Student: What is the target, and where does the binder sit?

The target sequence is MSKQVMDRIEYLVLLVAEFAAHNRVSEAKAYRYLNQYGALALCDKHYNVMHTLSVEENIQTLREYCQRRGGNL

The starting binder is MSENESLKQILKEVFSEAKEHFAEDGNEFLIALFDRMAKKVDDEDATVSEEGALRLLKVLKENPDVKSKPELMEILDNAFEKAKKQ

Backbone model:
Amino acid sequence: MSKQVMDRIEYLVLLVAEFAAHNRVSEAKAYRYLNQYGALALCDKHYNVMHTLSVEENIQTLREYCQRRGGNL
Amino acid sequence: MSENESLKQILKEVFSEAKEHFAEDGNEFLIALFDRMAKKVDDEDATVSEEGALRLLKVLKENPDVKSKPELMEILDNAFEKAKKQ
């Protein structure tokens, strides 16, 4: 597995874990929720840009994105 | 104008232009990312180095949605050259 693939996976895992902590839900629930709204695919597509922002900024963006699409977290 | 303030201005103009281009497409997620970057750079306490600005501009040019917009790519190239002269 290439370093670039490992870095993307590690970053995605970090975002899911921090989203879970921020919203006080399990990581499994956070994963399913973010996946339901297509947000995980967007994090992968825009990894390089998102990595230039703080985790907190990215969590807020994800929350707002999902909420606009009908999410309750 | 200090190097920090000049670099901030260059980046803010890029983020504003990018947001306009993606608003035409309805690319709301990428618009949100550019809005976050603009707010971060607009922070009075933020500092921007030449190396940091050039790295960010390179990252933007590699984004698949950005690469599909020749006008935005030209804006990024011009910003890259301006940032090098600071």
């Amino acid at each position: 597995m290439s370093k670039q693939v490992m870095d993307r996976i590690e970053y995605l895992v970090l975002l899911v874990a921090e989203f879970a902590a921020h919203n006080r839900v399990s990581e499994a629930k956070a994963y399913r929720y973010l996946n339901q709204y297509g947000a995980l695919a967007l994090c992968d597509k825009h990894y390089n840009v998102m990595h230039t922002l703080s985790v907190e900024e990215n969590i807020q963006t994800l929350r707002e994105y999902c909420q606009r699409r009908g999410g309750n977290l | 104008m200090s190097e920090n303030e000049s670099l901030k201005q260059i980046l803010k103009e890029v983020f504003s232009e990018a947001k306009e281009h993606f608003a035409e497409d309805g690319n709301e997620f990428l618009i949100a990312l550019f809005d976050r970057m603009a707010k971060k750079v607009d922070d009075e306490d933020a500092t921007v180095s030449e190396e940091g600005a050039l790295r960010l501009l390179k990252v933007l040019k590699e984004n698949p949605d950005v690469k599909s917009k020749p006008e935005l790519m030209e804006i990024l190239d011009n910003a890259f050259e301006k940032a090098k002269k600071q």

Tutor: It is a DUF3791 domain-containing protein from Prevotellaceae, possibly just one domain. The site spans helical residues from L42 to R68 and a loop carrying L53 and S54. An 86-residue minibinder meets it mainly with its second and third helices. All structures and binding effects here are computed, not measured.

Student: Binder R36, on the second helix, touches target L53 and Q60, hydrogen-bonds to T61 and pairs with E64. Binder K40 pairs with target E57. Which way would R36Y/K40E move binding?

Tutor: Sharply downward, in the prediction, with no reliable placement of the binder. Losing both salt bridges and putting an acid near E57 could each contribute.

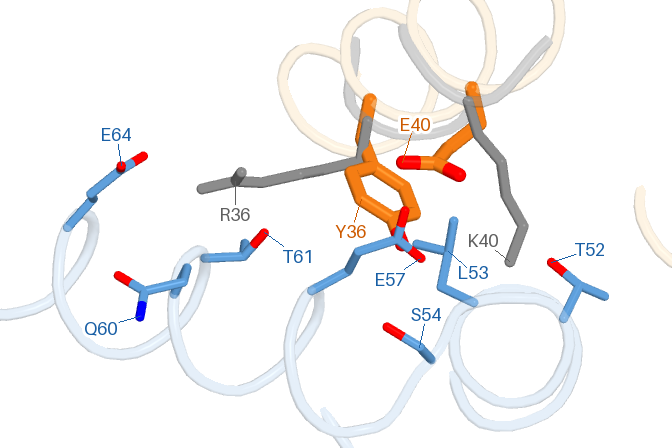
R36Y/K40E overlaid on the earlier pose near E57 and E64, with old side chains gray, new ones orange and target residues blue. Throughout, dashed lines are the polar contacts of just the one model drawn; the text goes by what most predictions agree on, which may be fewer bonds.

Student: Binder F29 nestles among target L42, H46, M50, T61, L62 and Y65. Would F29Y be worth keeping?

Tutor: No, predicted binding falls steeply, and the pose is uncertain. This largely nonpolar pocket probably cannot accommodate the added hydroxyl.

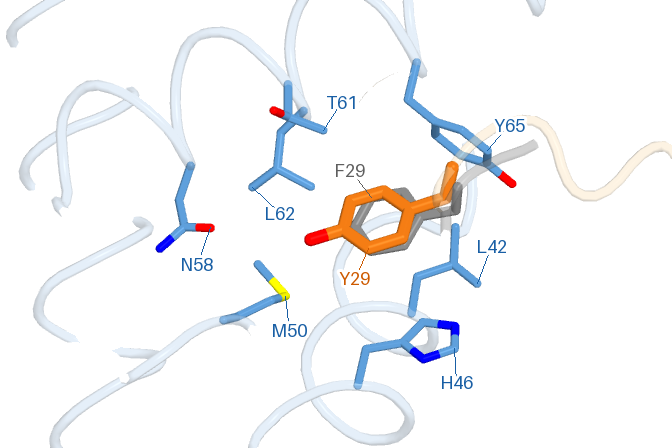
F29Y among target L42, M50, L62 and Y65.

Student: Binder E28 only grazes target Y65 and R68. Does E28Y/R36Q, which also replaces the arginine paired with E64, gain or lose affinity?

Tutor: Neither; predicted affinity is about level, so the running best stays. Y28 rests on target R68 and R69, while Q36 touches T61 and hydrogen-bonds to E64. Binder K39 picks up a salt bridge to E64, perhaps offsetting the lost one.

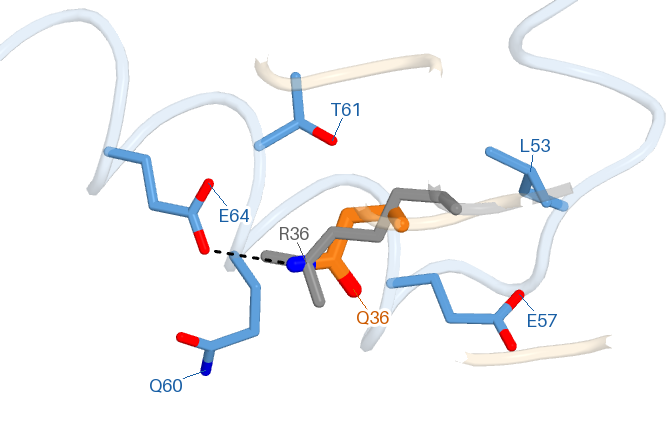
R36Q near target T61 and E64.

Student: What does R36W do to the complex, given the arginine's bonds to target T61 and E64?

Tutor: It is predicted to weaken it greatly, leaving no dependable pose. A bulky, rigid ring probably suits this polar edge poorly.

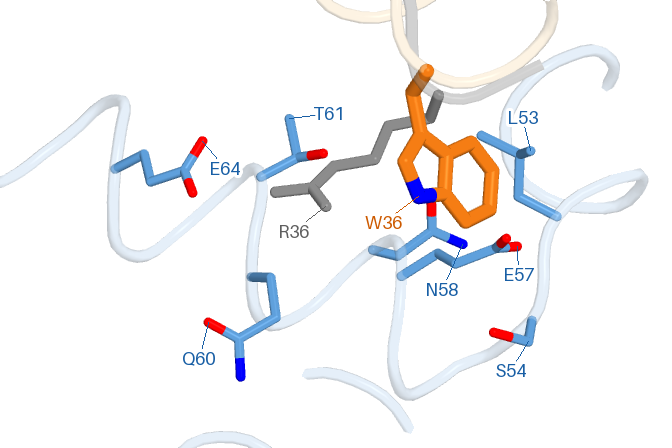
R36W overlaid on the earlier pose near target Q60, T61 and E64.

Student: Binder L56, on the third helix, leans on target T52. Where would L56V take binding?

Tutor: Downward, as modelled. Valine makes no consistent target contact, apparently being too short to reach T52.

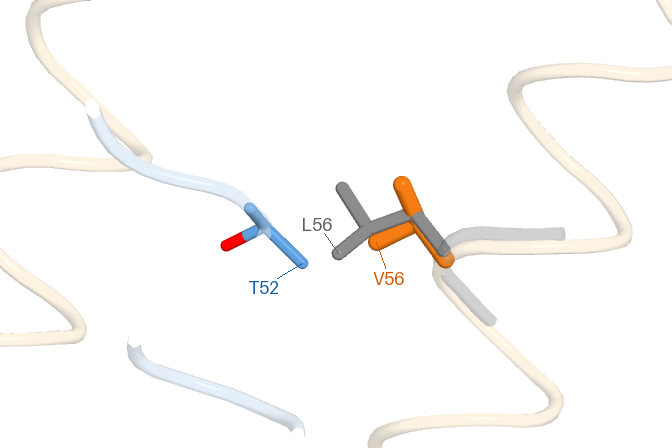
L56V beside target T52.

Student: Binder K40 pairs with target E57, and binder L60 covers V49. Is K40Y/L60V worth adopting?

Tutor: No, computed binding declines greatly, with no trustworthy pose. The design removes a charge and shortens a nonpolar side chain, and either could be responsible.

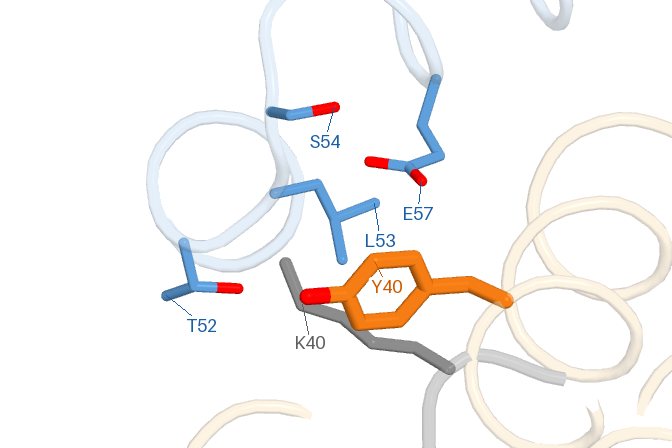
K40Y near target L53 and E57.

Student: How does affinity fare with E28Y alone, where the glutamate skims target Y65 and R68?

Tutor: It loses predicted affinity. The tyrosine merely brushes R68, and the contacts offer no clear explanation.

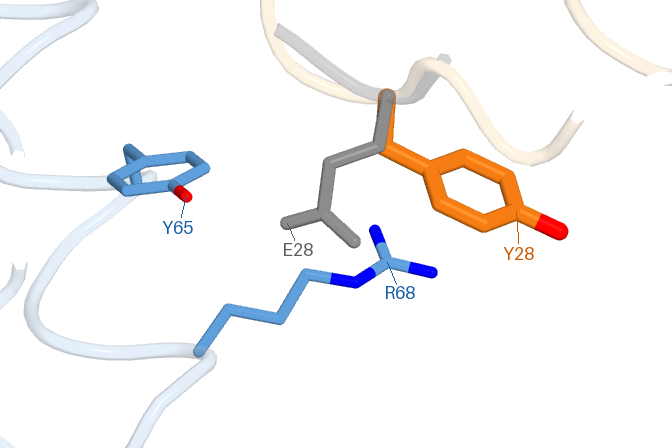
E28Y near target Y65 and R68.

Student: Binder L30 lies against target H46. How does L30R affect the complex?

Tutor: The model weakens it greatly and finds no convincing pose. A long, charged side chain may be hard to bury beside H46.

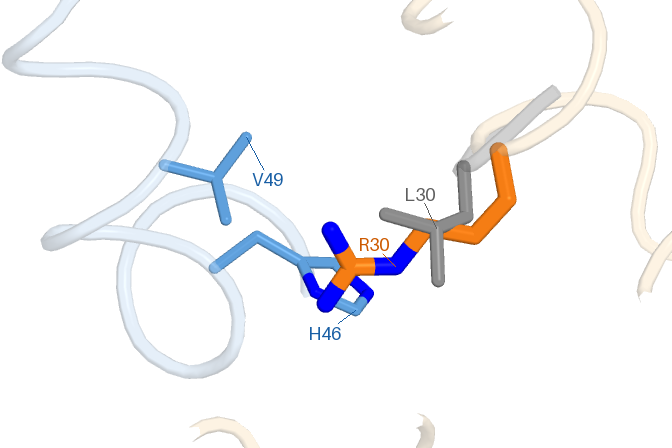
L30R overlaid on the earlier pose near target H46 and V49.

Student: Binder L33 contacts target H46, V49 and M50, and binder L56 contacts T52. Which way does L33E/L56N move binding?

Tutor: Far downward in the prediction, and the placement is unreliable. Both leucines become polar, probably spoiling nonpolar packing, though their shares cannot be separated.

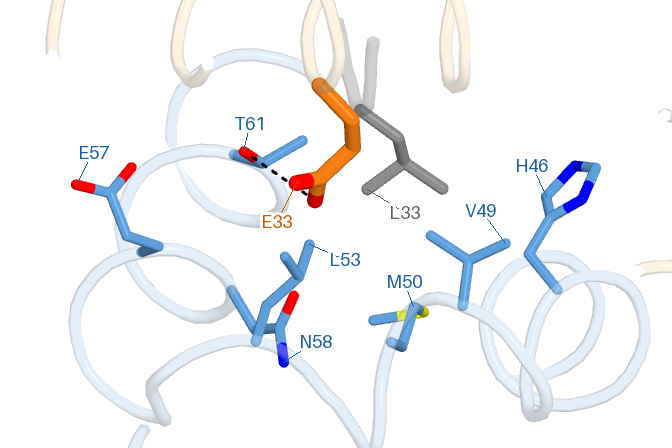
L33E near target H46, V49 and M50.

Student: Would L33A, at that same H46, V49 and M50 patch, be worth keeping?

Tutor: No, predicted binding drops heavily, without a settled pose. Alanine is nonpolar too, so size seems to matter here.

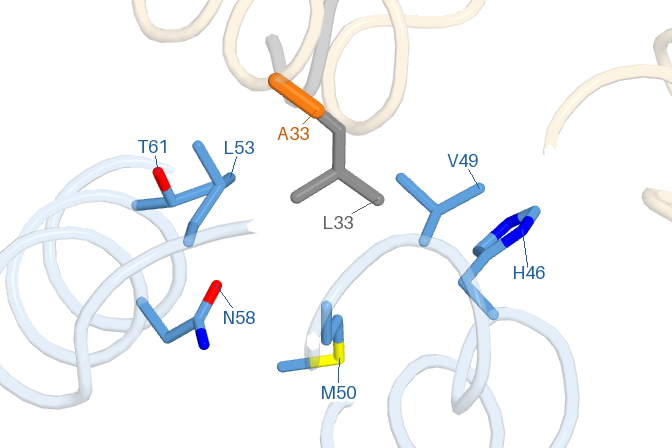
L33A near target V49 and M50.

Student: Binder F29 fills its pocket, while binder E62 hardly reaches target N48. Does F29T/E62S gain or lose affinity?

Tutor: It loses a great deal of predicted affinity and has no credible pose. Threonine probably underfills the pocket, although E62S may contribute.

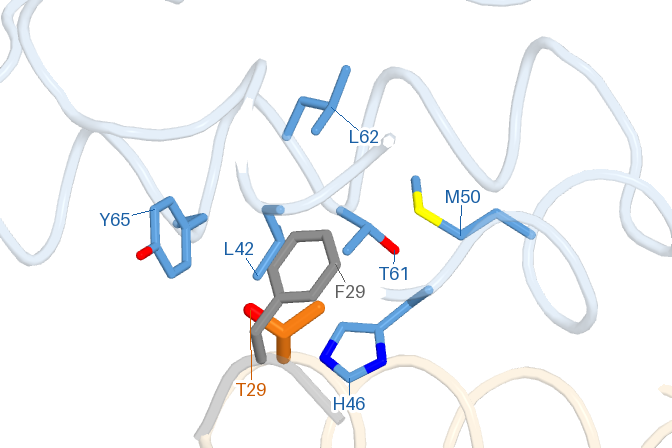
F29T among target L42, M50 and Y65.

Student: Binder A32 just brushes target T61, and binder R36 bonds to T61 and E64. What does A32L/R36Q do to the complex?

Tutor: It strengthens it greatly in the prediction and becomes the running best. L32 lies against target E64 and Y65. Q36 rests on L53 and E57, hydrogen-bonding to Q60 and the E57 backbone. Leucine plausibly fills space that alanine leaves open while glutamine suits the polar edge, but neither is tested alone.

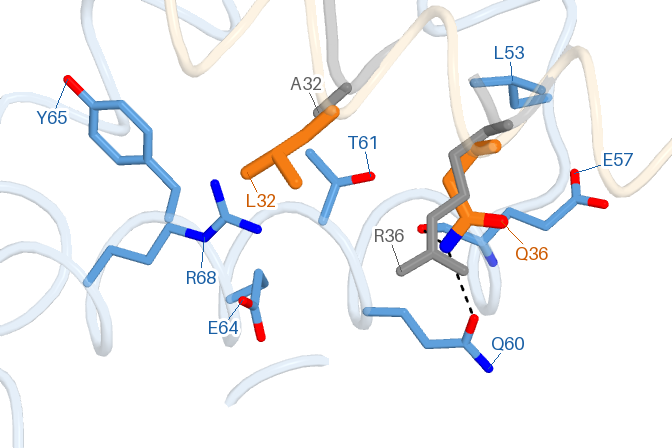
A32L/R36Q near target E57, Q60, E64 and Y65.

Student: Binder N63, in a loop, hydrogen-bonds to target H46 and touches V49, and F29 still occupies its pocket. Where does F29R/N63H send binding from the new running best?

Tutor: Steeply downward, by the prediction, with the pose in doubt. Burying a charge in that pocket is a likely cause, though histidine could also disrupt the H46 bond.

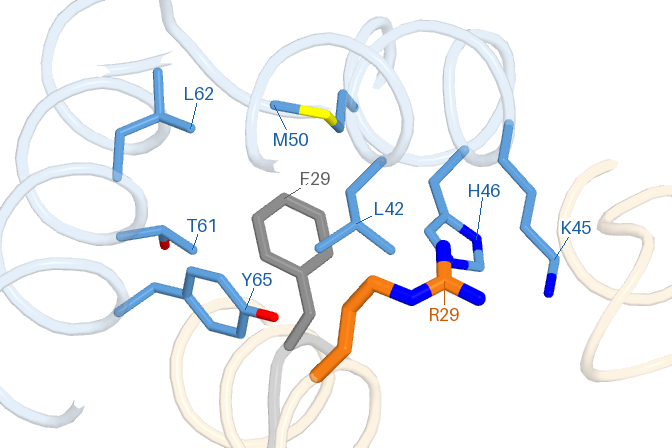
F29R overlaid on the earlier pose near target L42, M50 and L62.

Student: Is F29N alone worth adopting, in place of the ring among target L42, M50 and Y65?

Tutor: No, modelled binding declines severely, and no firm pose emerges. A small polar amide presumably cannot replace the ring's packing.

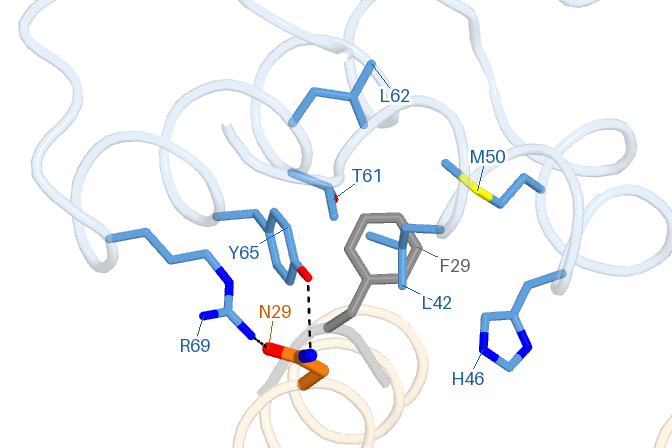
F29N among target L42, M50 and Y65.

Student: Binder L33 now touches target H46, M50 and T61. Does L33A gain or lose affinity in this setting?

Tutor: It loses much of its predicted affinity. Alanine only skims V49, L53 and T61, and binder Q36 loses its bond to the E57 backbone. The smaller side chain probably leaves a gap.

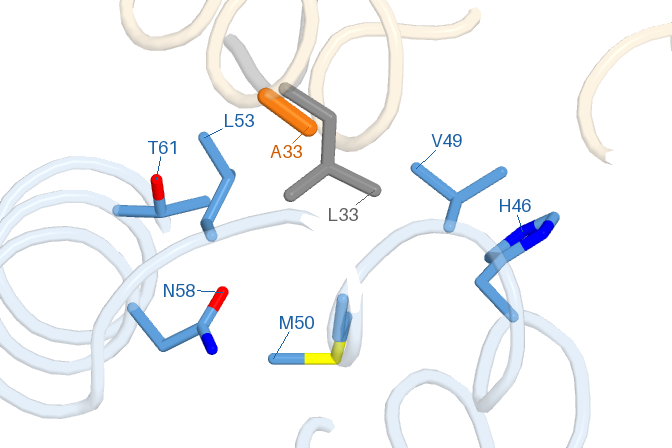
L33A near target V49, L53 and T61.

Student: What does N63D do to the complex, where the asparagine bonds to target H46 and touches V49?

Tutor: It strengthens it, as computed, and joins the running best. Aspartate keeps both contacts, while binder D65 gains a hydrogen bond to H46, P64 meets K45 and V59 reaches T52. A negative charge may suit the neighborhood of target K45 and H46.

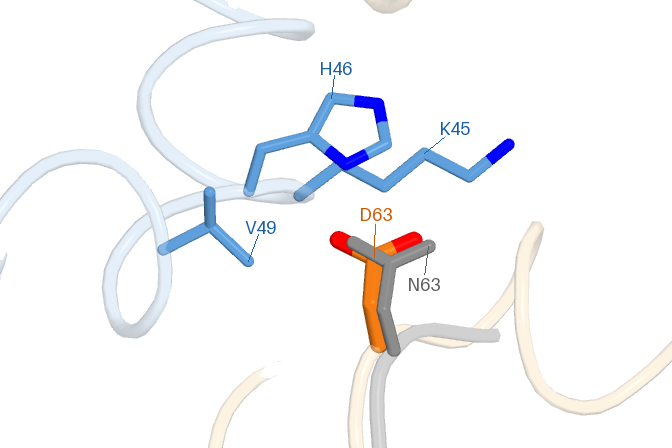
N63D near target K45, H46 and V49.

Student: Binder L30 touches target H46, and binder L32 lies on E64 and Y65. Which way would L30M/L32Q move binding?

Tutor: Downward, in the prediction, so the running best stands. M30 still meets H46, but Q32 only grazes T61, E64 and R68, and Q36 loses its backbone bond. Lost packing on Y65 may be the cause, though L30M could share the blame.

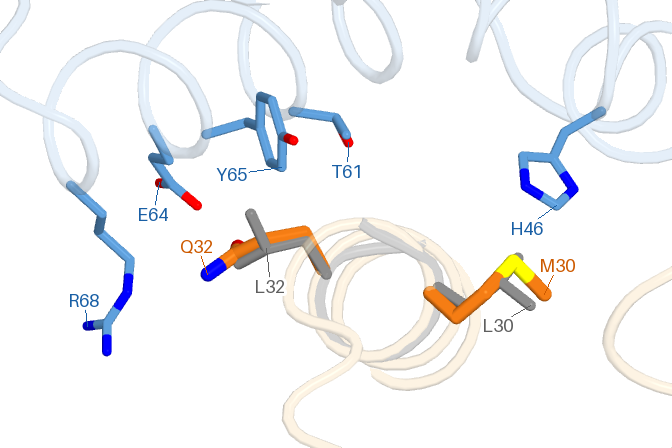
L30M/L32Q near target H46, E64 and Y65.

Student: Which design is best overall?

Tutor: The one carrying A32L/R36Q/N63D, with a confidently modelled interface and far better predicted binding than the start.

Its sequence is MSENESLKQILKEVFSEAKEHFAEDGNEFLILLFDQMAKKVDDEDATVSEEGALRLLKVLKEDPDVKSKPELMEILDNAFEKAKKQ

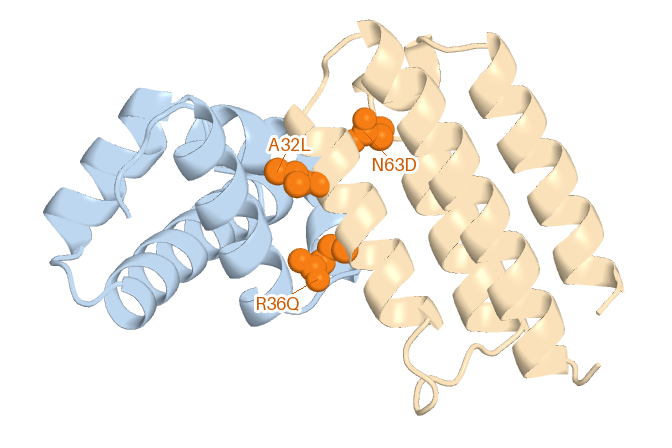
The final complex, with the target pale blue, the binder pale orange and side chains that differ from the start as orange spheres.

Student: What does this target want from a binder?

Tutor: The predictions favor a nonpolar center: phenylalanine at binder position 29 in the pocket lined by target L42, M50, L62 and Y65, with leucines at 30 against H46, at 33 against M50 and at 56 against T52. At the edges, they favor aspartate at 63 beside H46, and leucine at 32 on Y65 together with glutamine at 36 bonding to E57 and Q60. K40 opposite E57 and L60 on V49 seem worth retaining, though they change only alongside other replacements.

They disfavor polar or charged replacements at 29, even tyrosine, as well as arginine at 30, shorter side chains at 33 or 56, tryptophan at 36 and tyrosine alone at 28.